# A minibinder on the helices and loops of DNA ligase A

The surface this binder covers on DNA ligase A from Faecalibacterium hattorii has two parts: a helical face rich in leucine, and a polar patch of loops and helix ends bearing lysine and arginine. A 67-residue minibinder with three helices lies across both. All structures and binding effects here are computed predictions, not laboratory measurements.

Target sequence: MGAVTAQFILDWLASPQSQDLLQKLRRAGVNTTCTEEAVDDRFVGKTFVLTGTLTRFDRKSAEEMIQARGGKASNSVSKKTAYVVAGDAAGSKLQKAQELGIPVLTEDEFAALLE

Starting binder: SPNYDLGYYYYKFMEYYPKIKYVAKKNPTAAAKIVEKIKAVDINSEQSLDILFDDISDIIDDVLPND

A model of the two together, with the target as the first chain:
Amino acid sequence: MGAVTAQFILDWLASPQSQDLLQKLRRAGVNTTCTEEAVDDRFVGKTFVLTGTLTRFDRKSAEEMIQARGGKASNSVSKKTAYVVAGDAAGSKLQKAQELGIPVLTEDEFAALLE
Amino acid sequence: SPNYDLGYYYYKFMEYYPKIKYVAKKNPTAAAKIVEKIKAVDINSEQSLDILFDDISDIIDDVLPND
């Protein structure tokens, strides 16, 4: 039985393999053009969680639309979460939203909020 | 070349690295699952990257004391 230790994980995070992955993302994703402007304040104080496979939006675009309206995007569902937007194959975040009574939106319902 | 901004995912990794280190100290087995998922990611697939971060955050949320 092989034991996993904290040091084994920390060593991997510092390893050339993991750093090479980060370098590939950093180099490929260098983009200095960011022209996001506020649209309105409809989502001020509201945190969204996006989960599952979105088909109408990519994650970056959906987060930008939320932020342009004063909202926040998070990857963790909590009692402070205003909405969960669930795409296809949504998993435990959908279940947690249901347990906490957080409204769950389809992509179409999310798109309607953006109008 | 990909149609999506890999820089978005770079910043997601930078956001999660401290949390993964914390998980490694609290539950090394859970952190190992995160590492396995990172090793398997296809950076040429936006869906693979999106699913990766859903999986990472789920594992972190299971370890955090907010249950």

Each round mutates the incumbent, the best design so far, and compares the variant with it. Mutated positions always belong to the binder.

## Around the polar patch

How does the binder fare with Y to R at position 16 and D to E at position 58? It probably underperforms the starting design. Y16, in the first helix, hydrogen-bonds to target N75, while D58, in the third, holds target S92 and K93. The variant has no reliable pose, so neither mutation can be singled out.

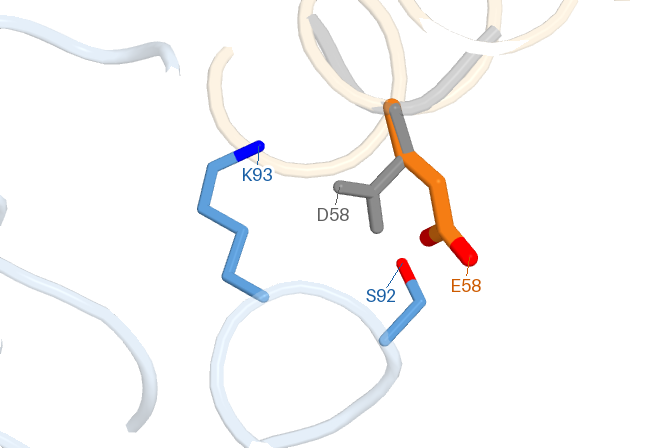
D to E at position 58, laid onto the earlier pose near S92 and K93, with the old side chain gray, the new one orange and target residues blue. Throughout, dashed lines are the polar contacts of just the one model drawn; the text counts only contacts that most of the models share.

Does the variant with I to L at position 51 lose affinity? No, predicted affinity is preserved. This third-helix isoleucine has no stable contact, and leucine reaches target G52 without a clear benefit. The incumbent stays.

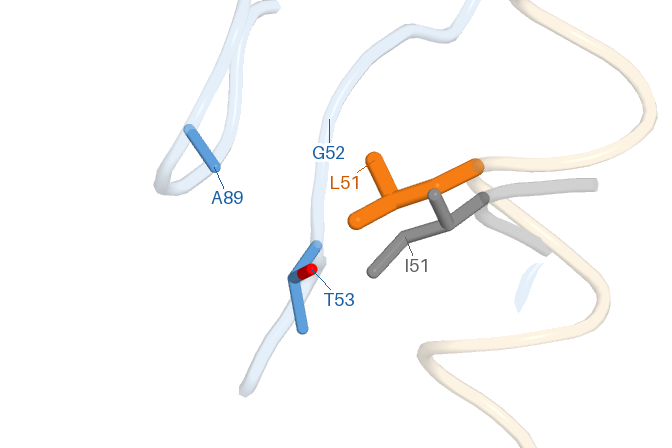
I to L at position 51, near target G52, T53 and A89.

Will the target be bound less tightly after L to F at position 6 and Y to D at position 16? No, about equally tightly in the model, and neither is kept. In the first helix, F6 retains target L25 but loses A28, while D16 still hydrogen-bonds to target N75. The pose shifts, apparently trading packing on the target's leucines for polar contacts.

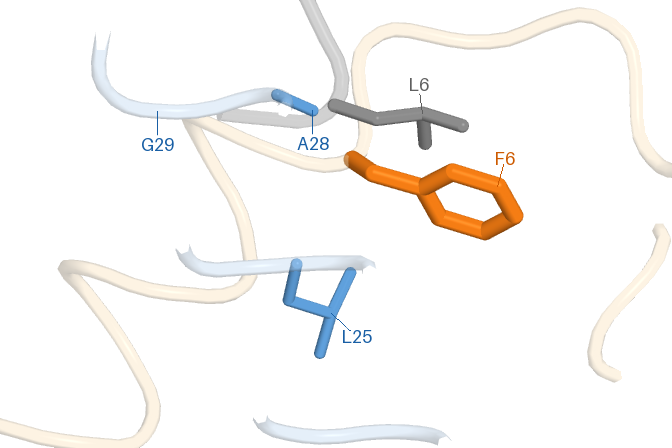
L to F at position 6, near target L25, A28 and G29.

How would Y to M at position 16 and D to I at position 50 change engagement? They are predicted to weaken it, and the pose becomes uncertain. Methionine lacks the hydroxyl that tyrosine can offer target N75, and isoleucine removes a third-helix negative charge beside target R59. Either could matter.

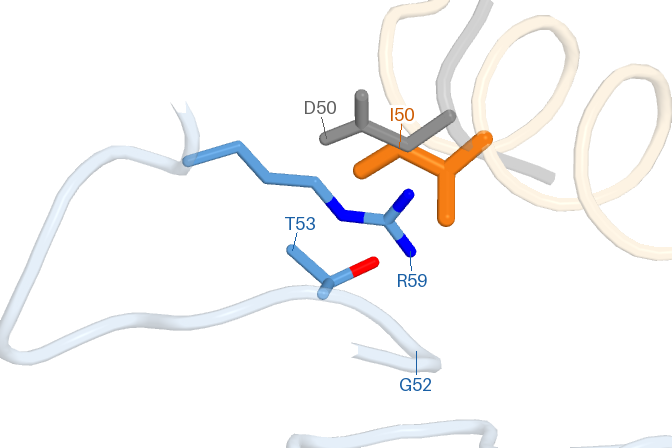
D to I at position 50, near target G52, T53 and R59.

Consider A to L at position 32 and D to F at position 58. Do they raise, lower or preserve binding? They raise predicted binding greatly, making this the incumbent. In the second helix, L32 adds target I9 to alanine's contact with V4. F58 gives up a hydrogen bond and a salt bridge to lie against target S92 and K93, plausibly using lysine's hydrocarbon stem. Both add nonpolar surface, but their shares of the gain are unknown.

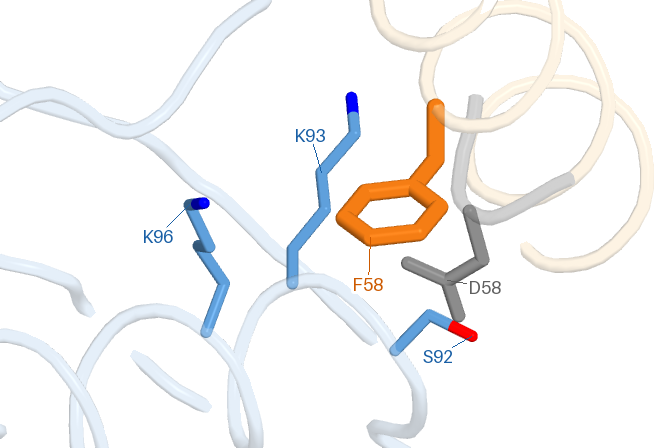
D to F at position 58, near target S92, K93 and K96.

## The helical face and its borders

How does A to F at position 24 compare with the incumbent? It probably underperforms it by far. The first-helix alanine sits against target I9, whereas phenylalanine finds no lasting partner, and binder L6 and F13 both lose target L25. The ring seems too large for this spot.

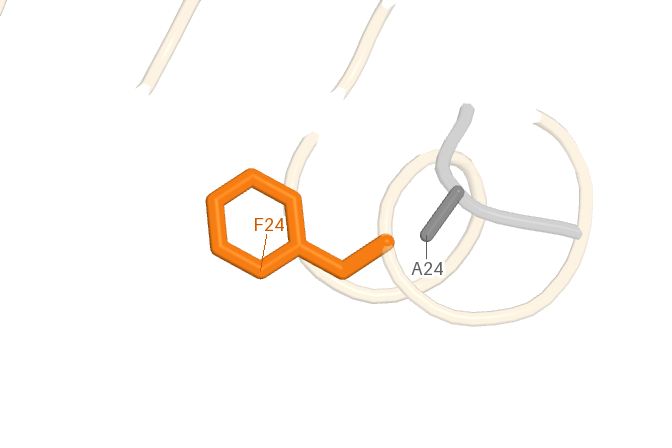
A to F at position 24, with the old binder laid onto the new pose and no target residue near enough to draw.

Does the variant with F to Y at position 13 lose affinity? Yes, predicted affinity falls. This first-helix ring moves from target L25 to L22, and binder Y17 loses both L22 and its hydrogen bond to the target's S18 backbone. A hydroxyl is probably unwelcome among these leucines.

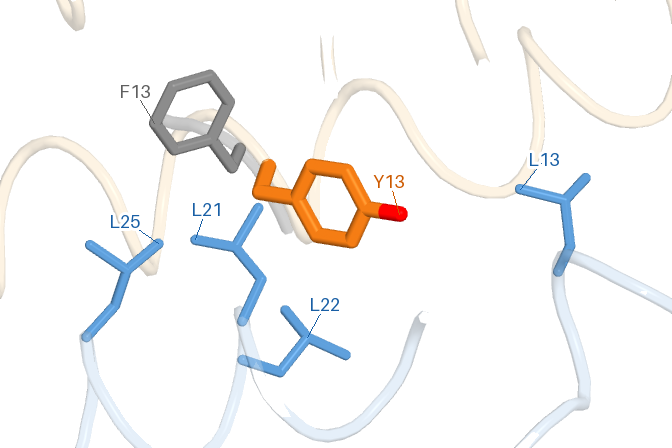
F to Y at position 13, among target L13, L21, L22 and L25.

Will the target be bound less tightly after E to D at position 46 and Q to Y at position 47? Yes, the prediction is less tightly. In the third helix, D46 loses glutamate's faint contacts, while Y47 meets target T53 and A89 just as glutamine does. Binder D50 loses its hydrogen bond to target T53, which may contribute, although other variants tolerate that loss.

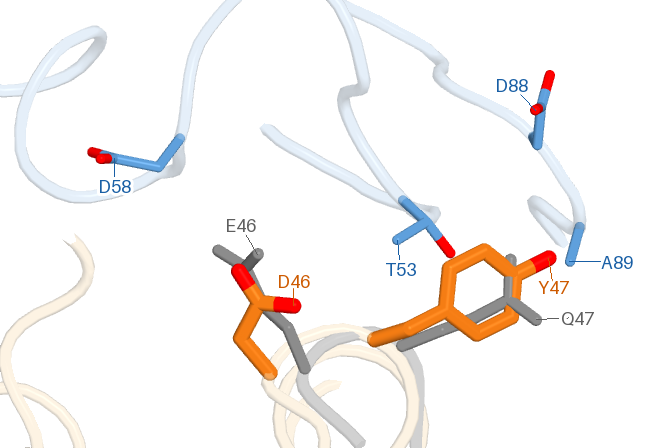
Q to Y at position 47 and E to D at position 46, near target T53, D58, D88 and A89.

How would L to F at position 6 and E to R at position 15 change engagement? They weaken it sharply in the model, leaving no dependable pose. In the first helix, L6 rests on target L25 and A28, and E15 hydrogen-bonds to target N75. F6 is tolerated in an earlier pairing, so suspicion leans toward the charge reversal, though the background differs.

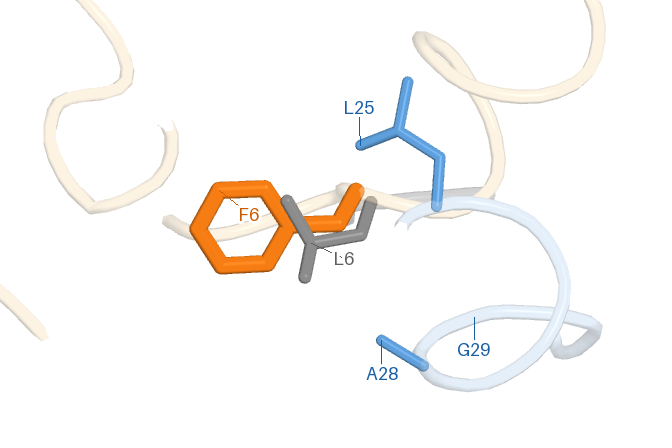
L to F at position 6, laid onto the earlier pose near target L25, A28 and G29.

Consider Y to M at position 9 and D to Y at position 61. Does binding rise, fall or hold? It is predicted to fall steeply, with no settled pose. Y9, in the first helix, only grazes target L25 and R59, while D61, in the third, hydrogen-bonds to target S76. A bulky ring may fit that polar loop poorly, but the mutations are not separated.

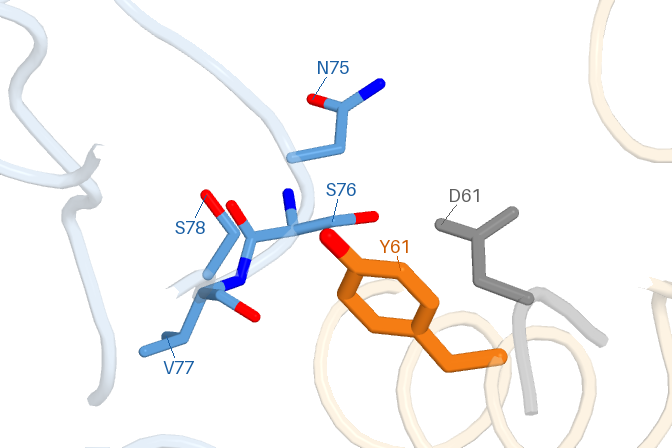
D to Y at position 61, laid onto the earlier pose near target N75, S76, V77 and S78.

## Where the three helices meet the target

How does the binder fare with I to M at position 38 and D to T at position 54? It probably falls far below the incumbent, and its placement is uncertain. I38, in the second helix, leans on target W12. D54, in the third, hydrogen-bonds to target T51 and the G52 backbone and forms salt bridges with R59 and K93. Uncharged threonine cannot reproduce that network, making it the likelier culprit.

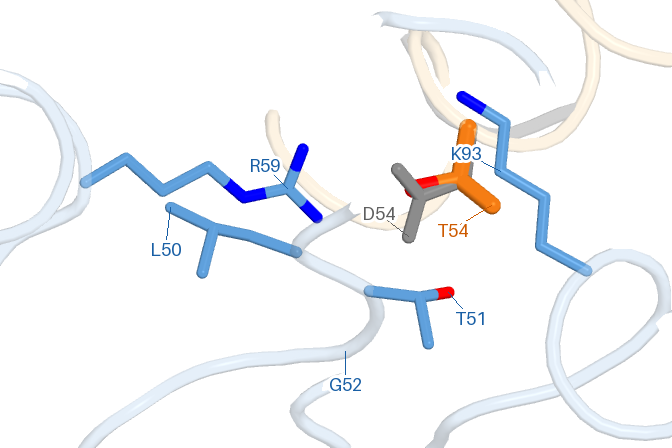
D to T at position 54, laid onto the earlier pose near target T51, G52, R59 and K93.

Does the variant with Y to F at position 9 and L to A at position 32 lose affinity? Yes, a large loss is predicted, with no trustworthy pose. Position 9 sheds a hydroxyl, and position 32 sheds the bulk that reaches target I9. This fits a role for leucine, but both variants that alter Y9 fare badly, so the tyrosine may matter too.

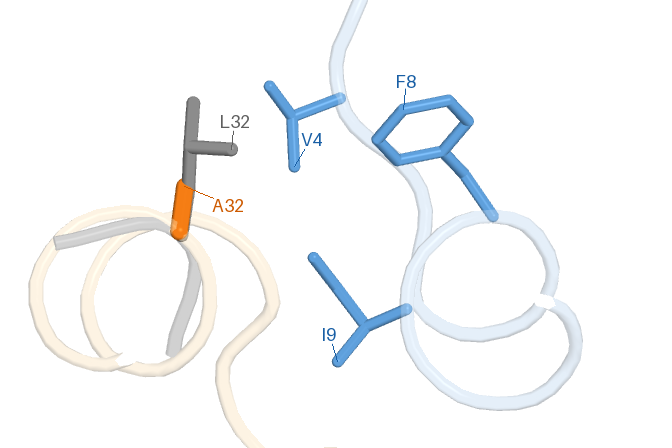
L to A at position 32, laid onto the earlier pose near target V4, F8 and I9.

Will the target be bound less tightly after Y to D at position 10? Yes, much less tightly by prediction, and no clear pose emerges. This first-helix ring covers target L22, L25 and R26. Aspartate could in principle pair with the arginine, but it probably leaves the leucines facing a charge in place of a broad ring.

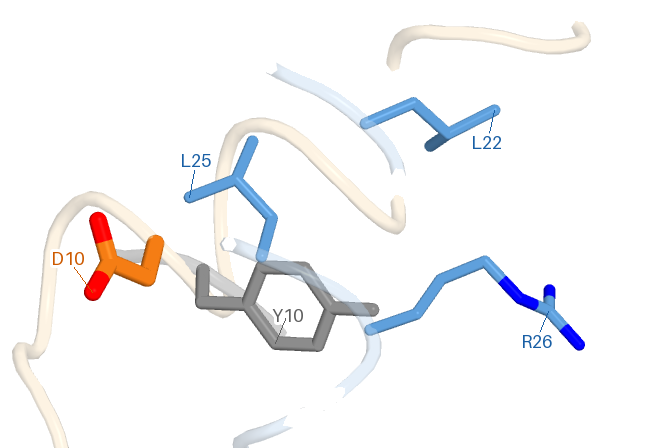
Y to D at position 10, near target L22, L25 and R26.

How would I to L at position 51 change engagement in the present incumbent? It strengthens modelled engagement and is carried forward. The side chain moves from target A89 to G52, while binder L32 loses target I9 and binder D50 its bond to target T53. These contacts do not explain the gain. The same mutation is neutral in the starting design, so background appears to matter.

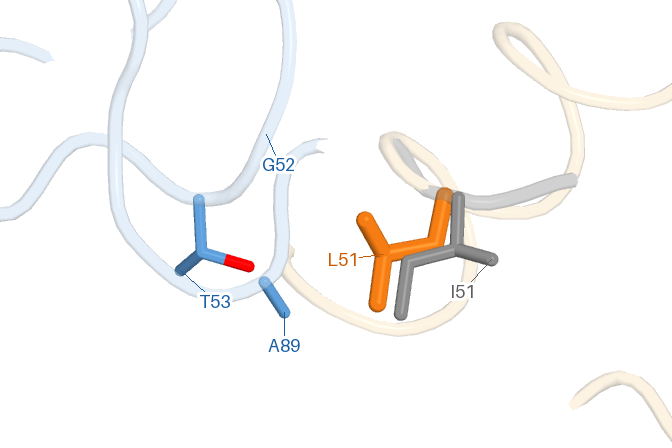
I to L at position 51, near target G52, T53 and A89.

Consider K to T at position 21 and P to E at position 65. Do they raise, lower or preserve binding? They raise predicted binding, and both join the incumbent. In the first helix, T21 settles against target L10, which lysine only brushes. At the end of the third, E65 forms a salt bridge with target K96 where proline has no stable partner, and binder F58 now reaches K96 too. Either mutation could supply the gain.

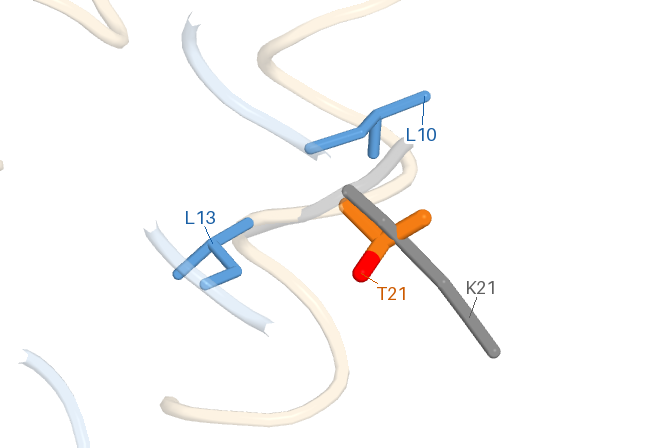
K to T at position 21, near target L10 and L13.

## The connecting loops and their neighbours

How do I to M at position 43 and L to K at position 51 compare with the incumbent? They probably underperform it. In a binder loop, M43 keeps target K24 and L25 and adds L21. L51 rests on target A89 in the incumbent, but lysine makes no lasting contact, so that lost nonpolar packing may be the cost.

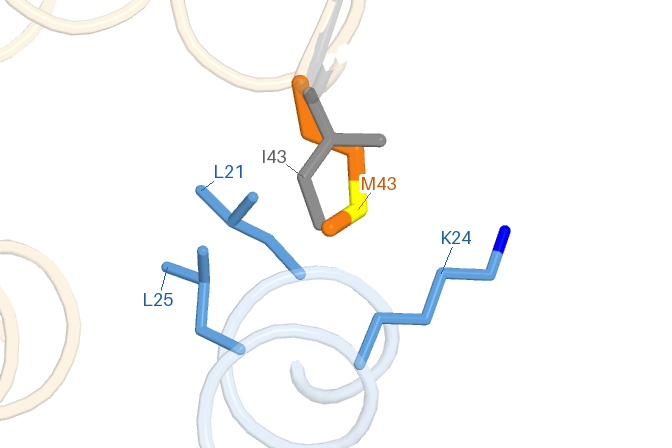
I to M at position 43, near target L21, K24 and L25.

Does the variant with K to V at position 39 and L to D at position 52 lose affinity? Yes, heavily in the prediction, and its pose is unresolved. K39, in the second helix, lies against target W12, which shorter valine may not reach. L52, in the third, just skims target L21, but a charge here might disturb the binder's own core.

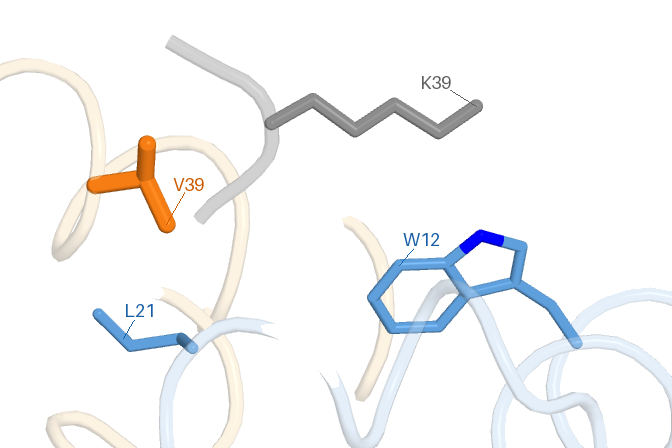
K to V at position 39, laid onto the earlier pose near target W12 and L21.

Will the target be bound less tightly after N to D at position 27 and L to M at position 32? No, about as tightly in the model, and the incumbent stays. Loop position 27 has no stable contact either way. L32 by now only brushes target T5 and I9, and M32 packs against F8 and I9, suggesting that another long nonpolar side chain can serve.

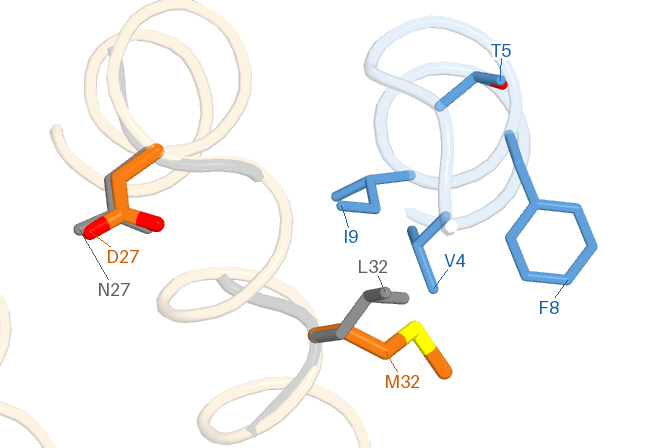
L to M at position 32 and N to D at position 27, with target V4, T5, F8 and I9.

How would E to L at position 46 change engagement? Predicted engagement is essentially unchanged, so the mutation is not kept. Glutamate grazes target D58 and R59, and leucine grazes target T53. This third-helix position seems too peripheral for the swap to count.

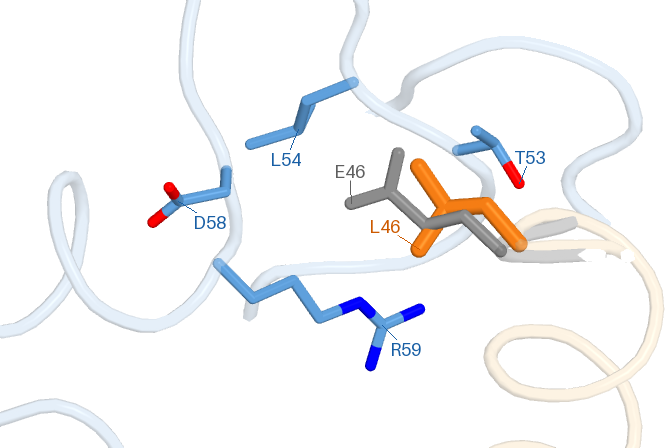
E to L at position 46, near target T53, L54, D58 and R59.

## What this target wants

The best design carries T21, L32, L51, F58 and E65, and is predicted to bind far better than the start, with a confidently modelled interface.

Final binder: SPNYDLGYYYYKFMEYYPKITYVAKKNPTAALKIVEKIKAVDINSEQSLDLLFDDISFIIDDVLEND

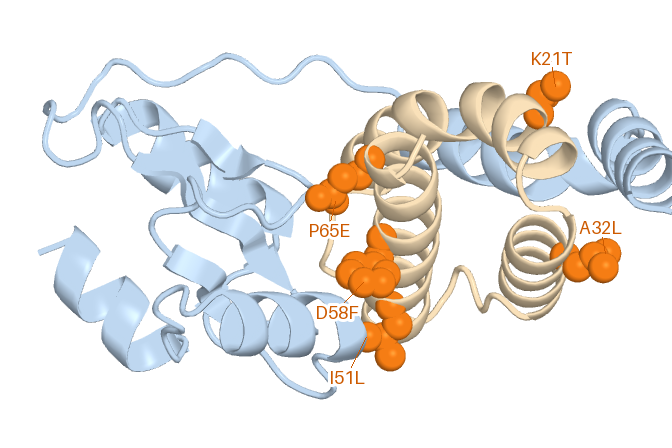
The final complex, with the target pale blue, the binder pale orange and side chains that differ from the start as orange spheres.

On the helical face, the predictions favor aromatic rings at binder positions 10 and 13 against target L22 and L25, and a small residue at 24 against target I9. These have the clearest support, from single mutations. Leucine or methionine suits position 32, while binder V35, I38 and K39 cover target W12 and T21 meets target L10.

On the polar patch, the predictions favor keeping the binder's acids: D54 at the centre, between target R59 and K93, with D50, D61 and E65 meeting target R59, S76 and K96. They also favor phenylalanine at 58 along the target's lysines, leucine at 51, and hydrogen-bonding side chains at 15 and 16 for target N75. Apart from leucine at 51, this advice rests on paired mutations and is less certain.

The models argue against aspartate at 10, a hydroxyl at 13 and a large ring at 24, and more tentatively against positive charge at 15, 16 or 51 and negative charge at 52. Positions 27 and 46 appear to leave some freedom.